Designing a nanobody against a Sphingobacterium XRE family regulator

The target is a DNA-binding XRE family transcriptional regulator from Sphingobacterium.

Target sequence: MKIGNTIKGLRKSQGLNQSELSEKAGITQTALSQIEGNKKFPSQNTLEAISAALGVTNAAIYIMSATVDDVPAENRETFKKVYPSLKNMLEELFIS

Starting nanobody, numbered sequentially along the chain: EVQLVESGGGLVQAGGSLRLSCVASGISSFRRNTAWYRQPPGNERDWVATINYRGTFYADSVKGRFTVSRDNAKNTLYLQMNSLEPEDTATYYCWDGRYKIWGQGTLVTVSS

Backbone model:
Amino acid sequence: MKIGNTIKGLRKSQGLNQSELSEKAGITQTALSQIEGNKKFPSQNTLEAISAALGVTNAAIYIMSATVDDVPAENRETFKKVYPSLKNMLEELFIS
Amino acid sequence: EVQLVESGGGLVQAGGSLRLSCVASGISSFRRNTAWYRQPPGNERDWVATINYRGTFYADSVKGRFTVSRDNAKNTLYLQMNSLEPEDTATYYCWDGRYKIWGQGTLVTVSS
């Protein structure tokens, strides 16, 4: 699961740089950079602040962050077939 | 087709106030993530203020002076700008997160 990639993608889609999102979320730019680089996992409160600033829920961030490595080996081929379509549907429901 | 049209810009003296409007046409409303940005002359576009279902958010440079709001009945996003400074001189753009579109901009010039 690489929630940093999802946060970075959502930030860029809104035309925000790291300084602006970190300011909006009330965290340091260094903390945001480490989170987006998948070097640090945010606390629940920090993730809530980031998701609020991005206008999404924590659930949306988790759902959009799933990778094949999150899936048991025997189900990975099914994941690869199904998840791209499922992700598109979930993005329609959860992202403004 | 959804379009965003900003208005209310103009020339104002430092310390003055302006209210910018952004009207959405074509479809529905500013219900989700919507924002104001500005582009000072010769510079990159900067985030100013956001309103979404989680609340309102402001850049530190405008906090306490600017207020973002919206009127869903009129499909209009507002930016009330008080205590204007020459550094607030910029073209102001509205942005809609649902359709990921920008308005054409309205120029605000603050003279000292």

Every structure and every effect on binding described here comes from computation, not from experiment.

We begin with Y53S, which diminishes predicted binding. In the starting design, Tyr53 of the binder's CDR2 rests against target Gly55. Glycine leaves its backbone exposed for a ring to cover, and serine is probably too short to do that job. The variant cannot be placed reliably on the target, and the starting design remains the current lead.

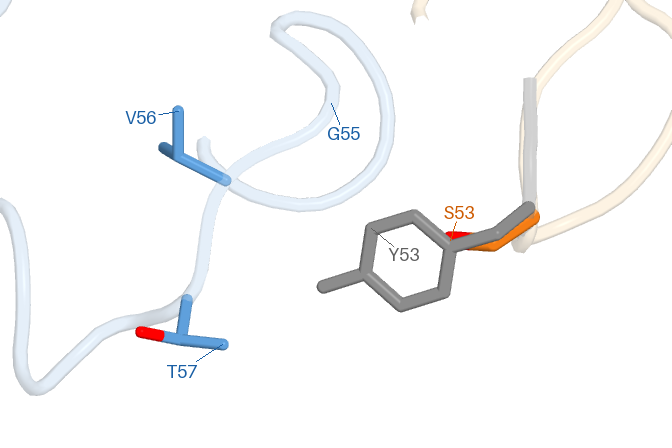
Y53S overlaid on the earlier pose, with the old side chain in gray, the new one in orange, and target Gly55, Val56 and Thr57 in blue. Here and below, any dashes link polar atoms that lie close in one sampled model; some don't hold up in repeat predictions, and the text doesn't count them.

With R31G in CDR1 and G97S and R98K in CDR3, the binder is predicted to hold the target less firmly. Binder Arg31 and Gly97 have no consistent partner beforehand, and Arg98 only grazes target Ser96. The variant's pose is uncertain, and such sparse contacts do not explain the loss.

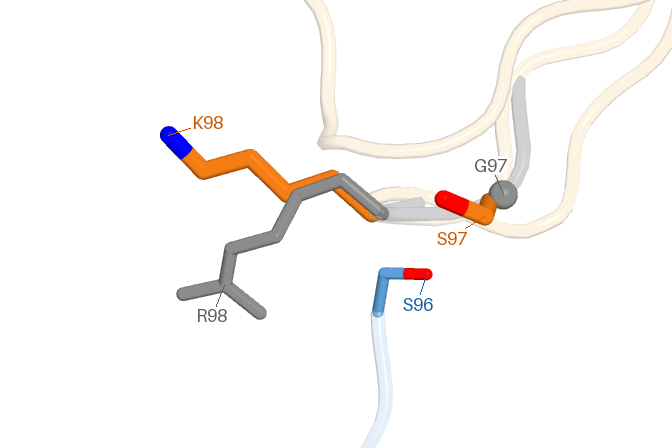
R98K and G97S overlaid on the earlier pose, near target Ser96.

Note on T50V, N52T and R54W, all in CDR2: predicted binding goes down. In the current lead, Thr50 hydrogen-bonds to target Lys24, Asn52 bonds to the backbone of target Ala52, and Arg54 forms a salt bridge with target Glu48. Valine lacks the hydroxyl, threonine has less reach than asparagine, and tryptophan has no charge. Any of these could be responsible, and no dependable pose emerges to distinguish them.

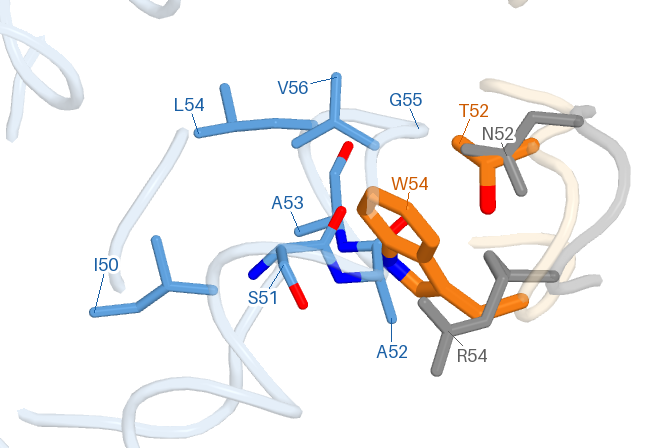
R54W and N52T overlaid on the earlier pose, beside the target stretch from Ile50 to Val56.

Here Y53F and A59R in CDR2 are examined with G97S in CDR3. Predicted binding is greatly enhanced, and this variant becomes the current lead. Where tyrosine touches only target Gly55, Phe53 lies along Gly55, Val56 and Thr57, suggesting that a ring without a hydroxyl fits this loop better. Binder Arg59 merely brushes target Glu23, as alanine does, and Ser97 has no steady partner. Elsewhere, binder Arg32 gains a hydrogen bond to the backbone of target Ile95, and binder Arg54 gains one to target Ser51. The credit belongs to the three substitutions jointly.

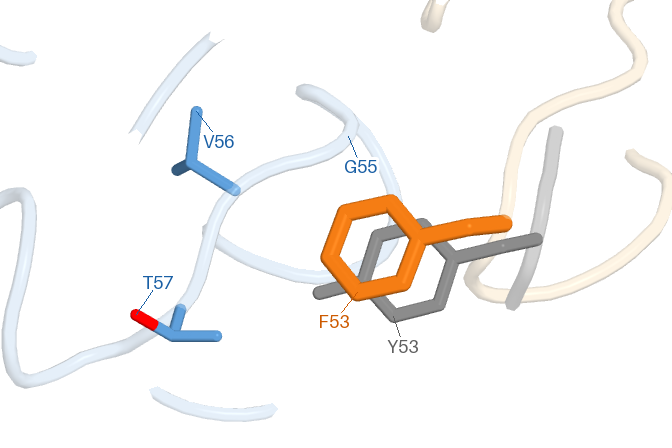
Y53F beside target Gly55, Val56 and Thr57.

With W95H in CDR3, the binder is expected to hold the target more firmly, and the substitution joins the current lead. Tryptophan touches target Ser13 and Gln14, whereas histidine keeps only Gln14. In exchange, binder Ser97 now reaches Gln14, and framework Tyr37 settles against target Gly15 and Leu16. The smaller ring may let its neighbors approach the end of this target helix more closely.

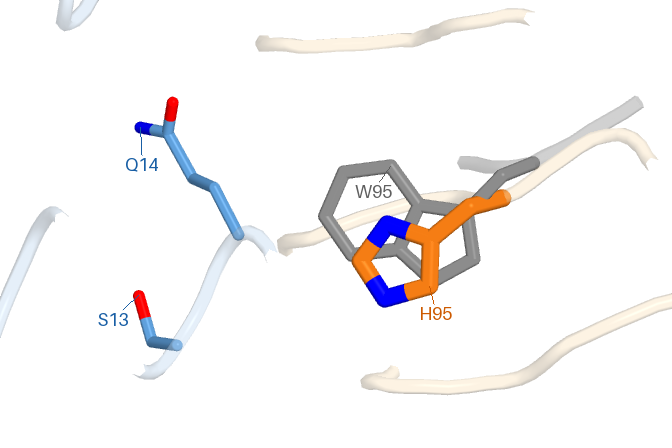
W95H beside target Ser13 and Gln14.

Note on R32K, F57I and R98K: predicted binding falls sharply, and no reliable pose is found. In the current lead, CDR1 Arg32 holds target Ile95 and Ser96 at the C-terminus, while Arg98 now forms a salt bridge with target Glu92. CDR2 Phe57 covers target Lys24, Ala52 and Ala53. Lysine keeps arginine's charge without its flat guanidinium group, and isoleucine is hydrophobic without offering a broad face, but their effects cannot be separated here.

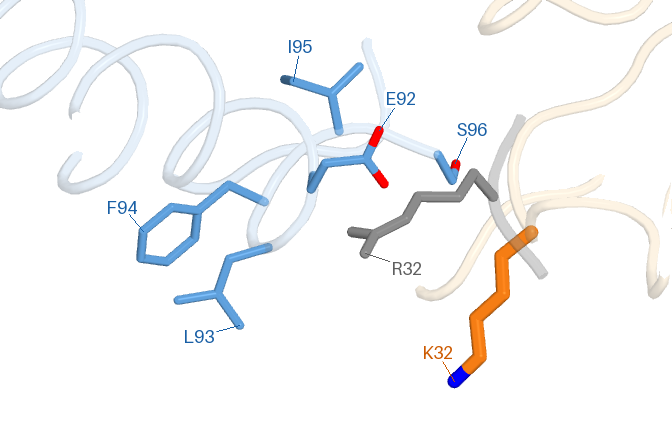
R32K beside the target stretch from Glu92 to Ser96.

Here F53W, R59Y and S97R are examined, and modelled binding is greatly diminished. Beforehand, binder Phe53 lies on target Gly55 and Val56, Arg59 skims target Glu23, and Ser97 sits against target Gln14. All three new side chains are bulky, so crowding is plausible, although the variant's placement is too uncertain to show it.

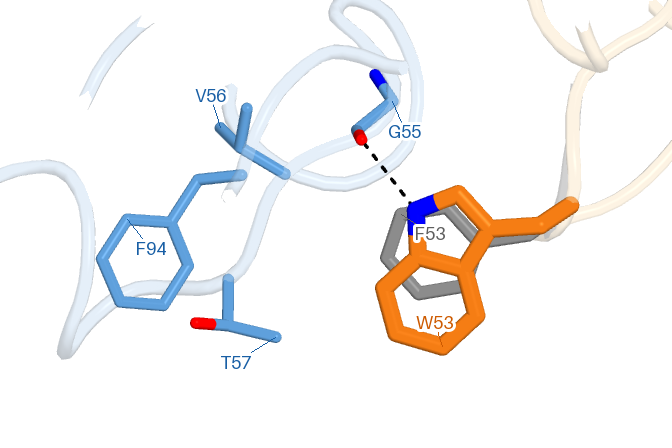
F53W with target Gly55, Val56, Thr57 and Phe94.

With F53L, R54F and S97H, the binder is predicted to hold the target far less firmly, and it adopts no clear pose. Phenylalanine cannot reproduce the salt bridge from binder Arg54 to target Glu48, or its hydrogen bonds to target Ser51 and the Val56 backbone. That is a likely cost, though removing the ring over target Gly55 or adding one beside target Gln14 may also contribute.

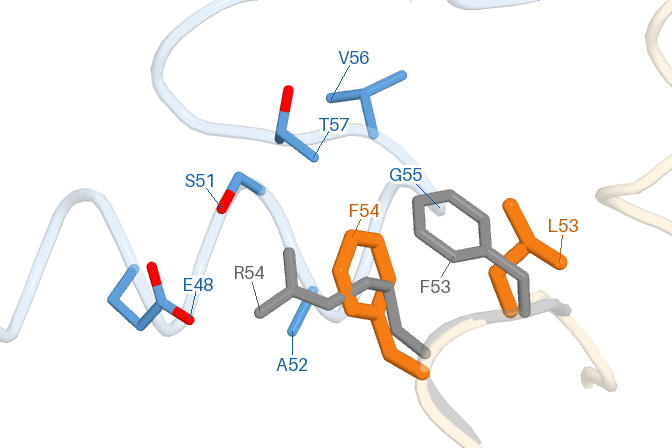
R54F and F53L overlaid on the earlier pose, near target Glu48, Ser51, Gly55 and Val56.

Note on R32E, S97T and K100Q: computed binding drops steeply, leaving the new contacts uncertain. Binder Arg32 donates a hydrogen bond to the backbone of target Ile95. Glutamate cannot, and it brings negative charge toward a segment that already carries target Glu92. The other substitutions add a methyl group beside target Gln14 and remove a CDR3 charge at the fringe of target Ser13, so the blame may be shared.

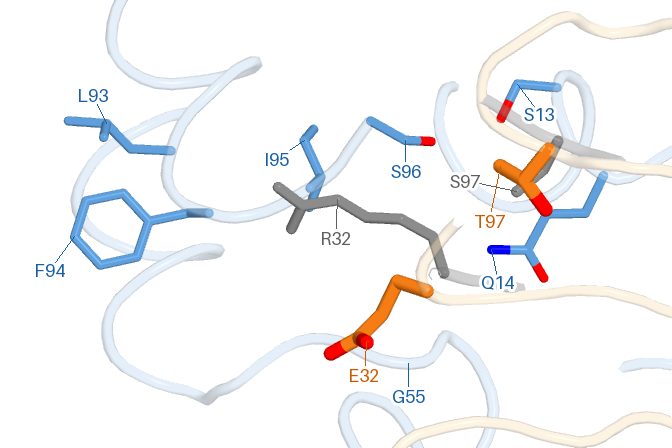
R32E and S97T overlaid on the earlier pose, with target Ser13, Gln14, Ile95 and Ser96.

Here R59P is examined alone, and it diminishes predicted binding. Proline, like arginine, makes only glancing contact with target Glu23, but neighboring framework Asp60 stops packing against that glutamate. Proline's constrained backbone may shift the segment, which would explain how a position with little contact of its own can matter.

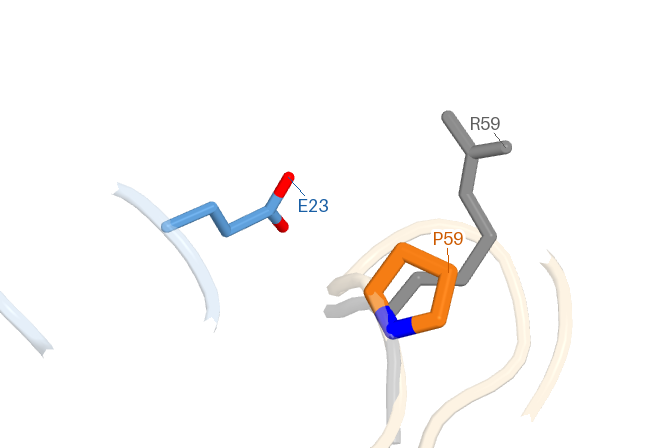
R59P near target Glu23.

With R32L, the modelled binder holds the target much less firmly. Arginine bonds to the backbone of target Ile95 and lies against Ile95 and Ser96, while leucine finds no lasting contact. Binder Asn33 also loses its packing with target Gln14, as does Tyr37 with target Leu16. This single substitution suggests that the current lead relies on a long hydrogen-bond donor here to secure the target's tail.

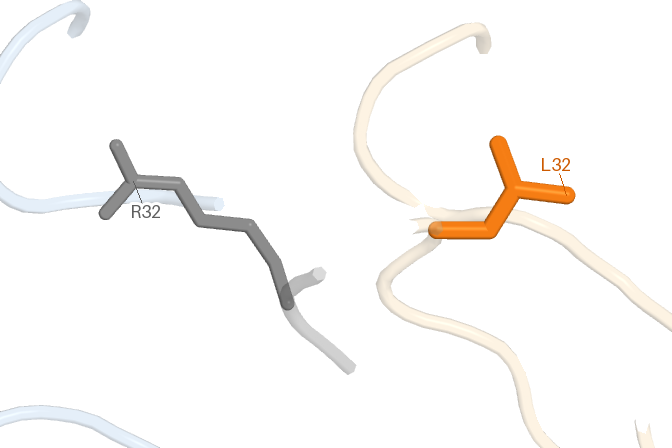
R32L with the old binder overlaid on the new pose and no target residue close enough to draw.

Note on R32K, F57L and R98Y: predicted binding goes far down, with no trustworthy pose. Tyrosine cannot keep the salt bridge from binder Arg98 to target Glu92, leucine offers less surface to target Lys24, Ala52 and Ala53, and lysine may not match arginine's hold on target Ile95. Both variants carrying R32K also alter binder positions 57 and 98, so its own effect remains unknown.

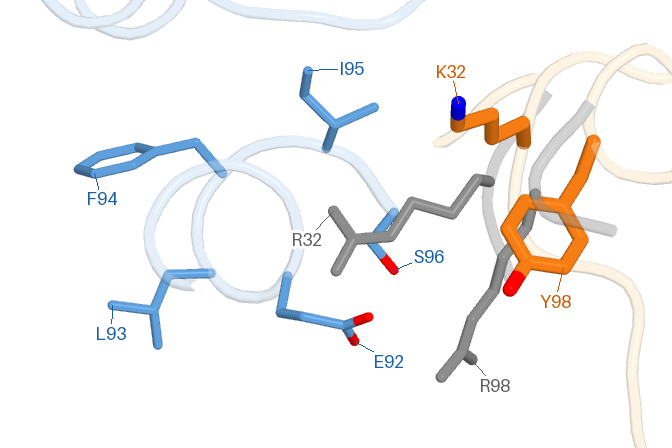
R32K and R98Y beside the target stretch from Glu92 to Ser96.

Here S29L in CDR1 is examined. Predicted binding is essentially unaffected, and the substitution is not kept. Neither side chain engages the target steadily, but nearby contacts rearrange. Binder Arg32 releases target Ile95, the backbone of binder Arg31 bonds to target Ser96, and binder Asn33 trades packing for a hydrogen bond at target Gln14. These gains and losses appear to cancel.

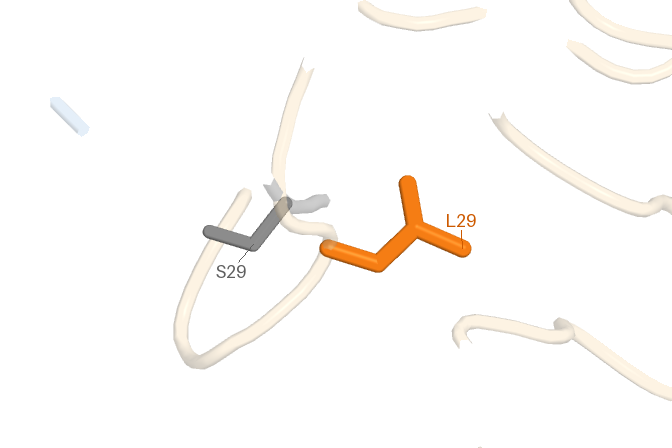
S29L, with no target residue near enough to be shown.

With R54T, the binder is expected to hold the target less firmly. Threonine still touches target Ala52 and makes a hydrogen bond to its backbone, but the salt bridge to target Glu48 and the bonds to Ser51 and the Val56 backbone are gone. Binder Asn33 also loses its packing against target Gln14. Arginine's reach and charge seem to be what this site rewards, in keeping with the losses in variants containing R54W and R54F.

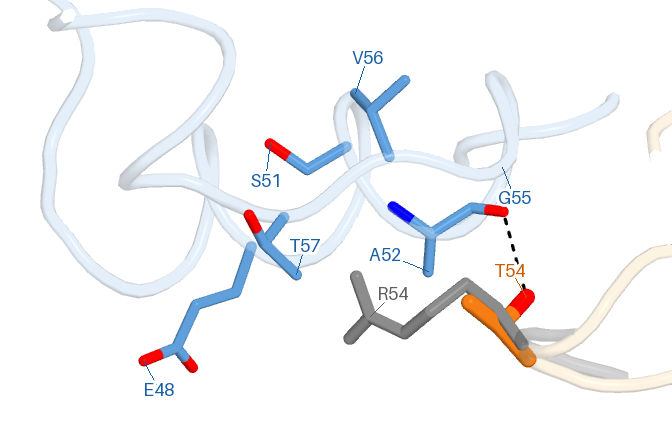
R54T among target Glu48, Ser51, Ala52 and Val56.

Note on R32Y, F53N and F57W: computed binding declines heavily, and the binder's position is unresolved. Tyrosine removes the charge next to target Ile95 and Ser96, and asparagine replaces the ring on target Gly55 and Val56 with a small polar group. Tryptophan may be too large for the patch formed by target Lys24, Ala52 and Ala53. With separate sites disturbed together, no single cause can be assigned.

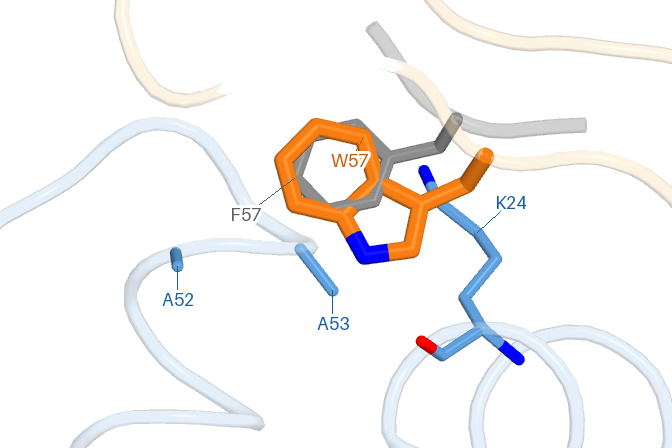
F57W beside target Lys24, Ala52 and Ala53.

Here F30S in CDR1 is examined with R98K and Y99K in CDR3. Predicted binding is enhanced, and all three pass into the current lead. Binder Lys98 keeps the salt bridge to target Glu92 and the contact with Ser96, while adding packing on Ile95 and hydrogen bonds to the backbones of Glu92 and Ile95. Binder Asn33 pairs backbone to backbone with target Ser96, and binder Arg32 lets go of the tail, which can evidently be held in more than one way.

Binder positions 30 and 99 have no steady target contact before or after, so it is tempting to credit Lys98. However, R98K is never tested alone, and it also appears in two earlier variants that lose ground.

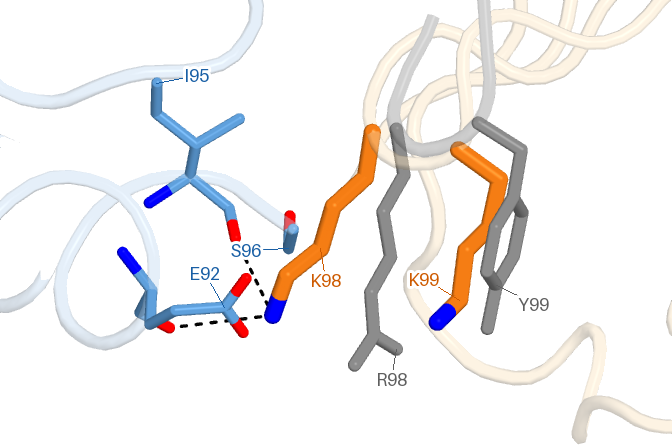
R98K and Y99K with target Glu92, Ile95 and Ser96.

With R54L, F57Y and R59N, the predicted hold on the target is far weaker, and no convincing pose remains. Leucine cannot make the polar bonds from binder Arg54 to target Glu48, Ser51 and Val56, a plausible cost given R54T. The added hydroxyl near target Ala52 and Ala53, or the charge lost near target Glu23, could deepen the loss.

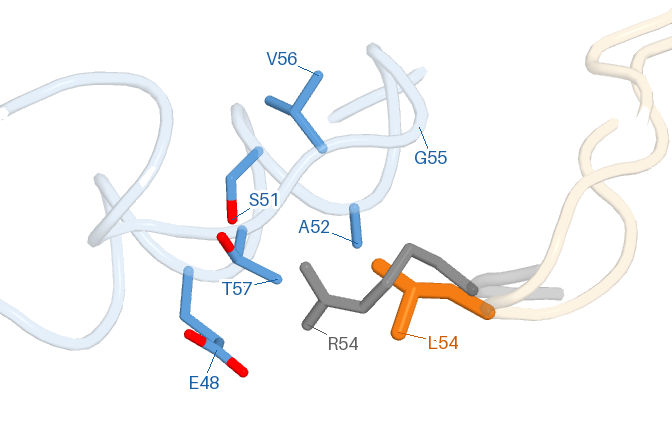
R54L overlaid on the earlier pose, near target Glu48, Ser51, Ala52 and Val56.

Note on H95T: predicted binding goes down sharply. Binder His95 leans on target Gln14, while the threonine variant cannot be positioned with confidence. Tryptophan and histidine both reach Gln14, and histidine does better, so the position seems to suit a compact ring. A short, branched side chain may fail to span the gap.

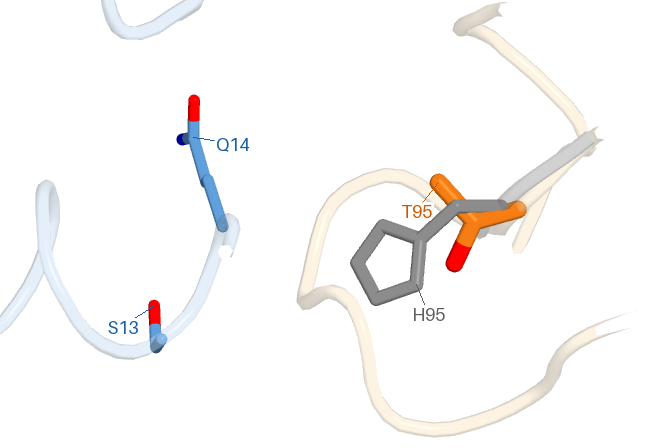
H95T overlaid on the earlier pose, beside target Ser13 and Gln14.

Here R31L is examined, and predicted binding is greatly diminished, with no well-defined pose. Binder Arg31 bonds to target Ser96 through its backbone, which leucine could also supply, so the contacts do not explain the result. Arginine's charge or its influence on the shape of CDR1 may matter, which would also fit the loss in the variant containing R31G.

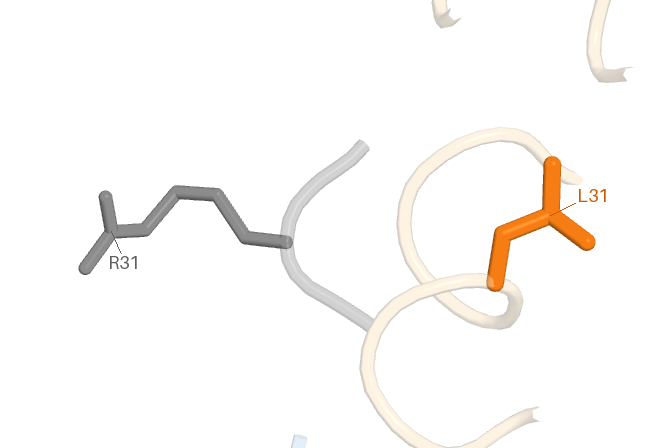
R31L overlaid on the earlier pose, with no target residue close enough to draw.

The best design overall carries F30S, Y53F, A59R, W95H, G97S, R98K and Y99K. It is predicted to bind far better than the starting nanobody, with moderate confidence in its modelled interface.

Final sequence: EVQLVESGGGLVQAGGSLRLSCVASGISSSRRNTAWYRQPPGNERDWVATINFRGTFYRDSVKGRFTVSRDNAKNTLYLQMNSLEPEDTATYYCHDSKKKIWGQGTLVTVSS

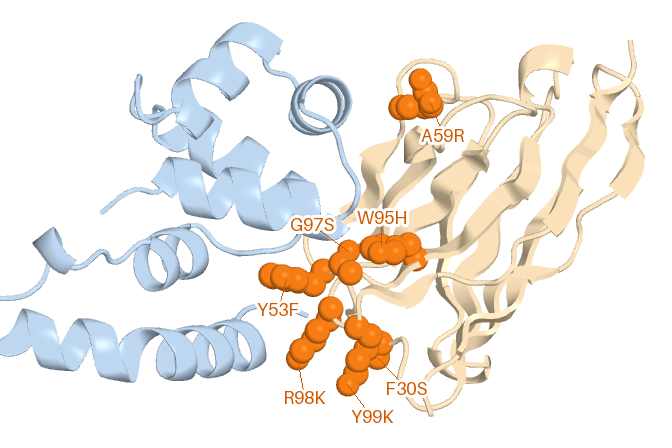
The final complex, with the target in pale blue, the binder in pale orange, and side chains that differ from the start as orange spheres.

The predictions favor a CDR2 that combines polar reach with flat hydrophobic surfaces. Binder Arg54 links target Glu48, Ser51 and the Val56 backbone, while Phe53 covers the target loop from Gly55 to Thr57. Binder Phe57 lies over target Lys24, Ala52 and Ala53, with binder Thr50 and Asn52 supplying hydrogen bonds nearby, although these three are only tested in combination. Around target Gln14, the favored arrangement is histidine at binder position 95 beside a small Ser97. Framework Tyr37 and Trp47, never varied, rest on target Leu16.

The predictions also favor a polar, positively charged hold on the target's C-terminus, provided in the best design by Lys98 and the backbones of Arg31 and Asn33. Arginine is worth keeping at binder positions 31 and 32, though Arg32 is tested only while it still contacts the tail. The changes to avoid, judging by the predicted effects of single substitutions in the binder, are leucine at 31 or 32, serine in place of the ring at 53, a short uncharged residue at 54, proline at 59 and threonine at 95.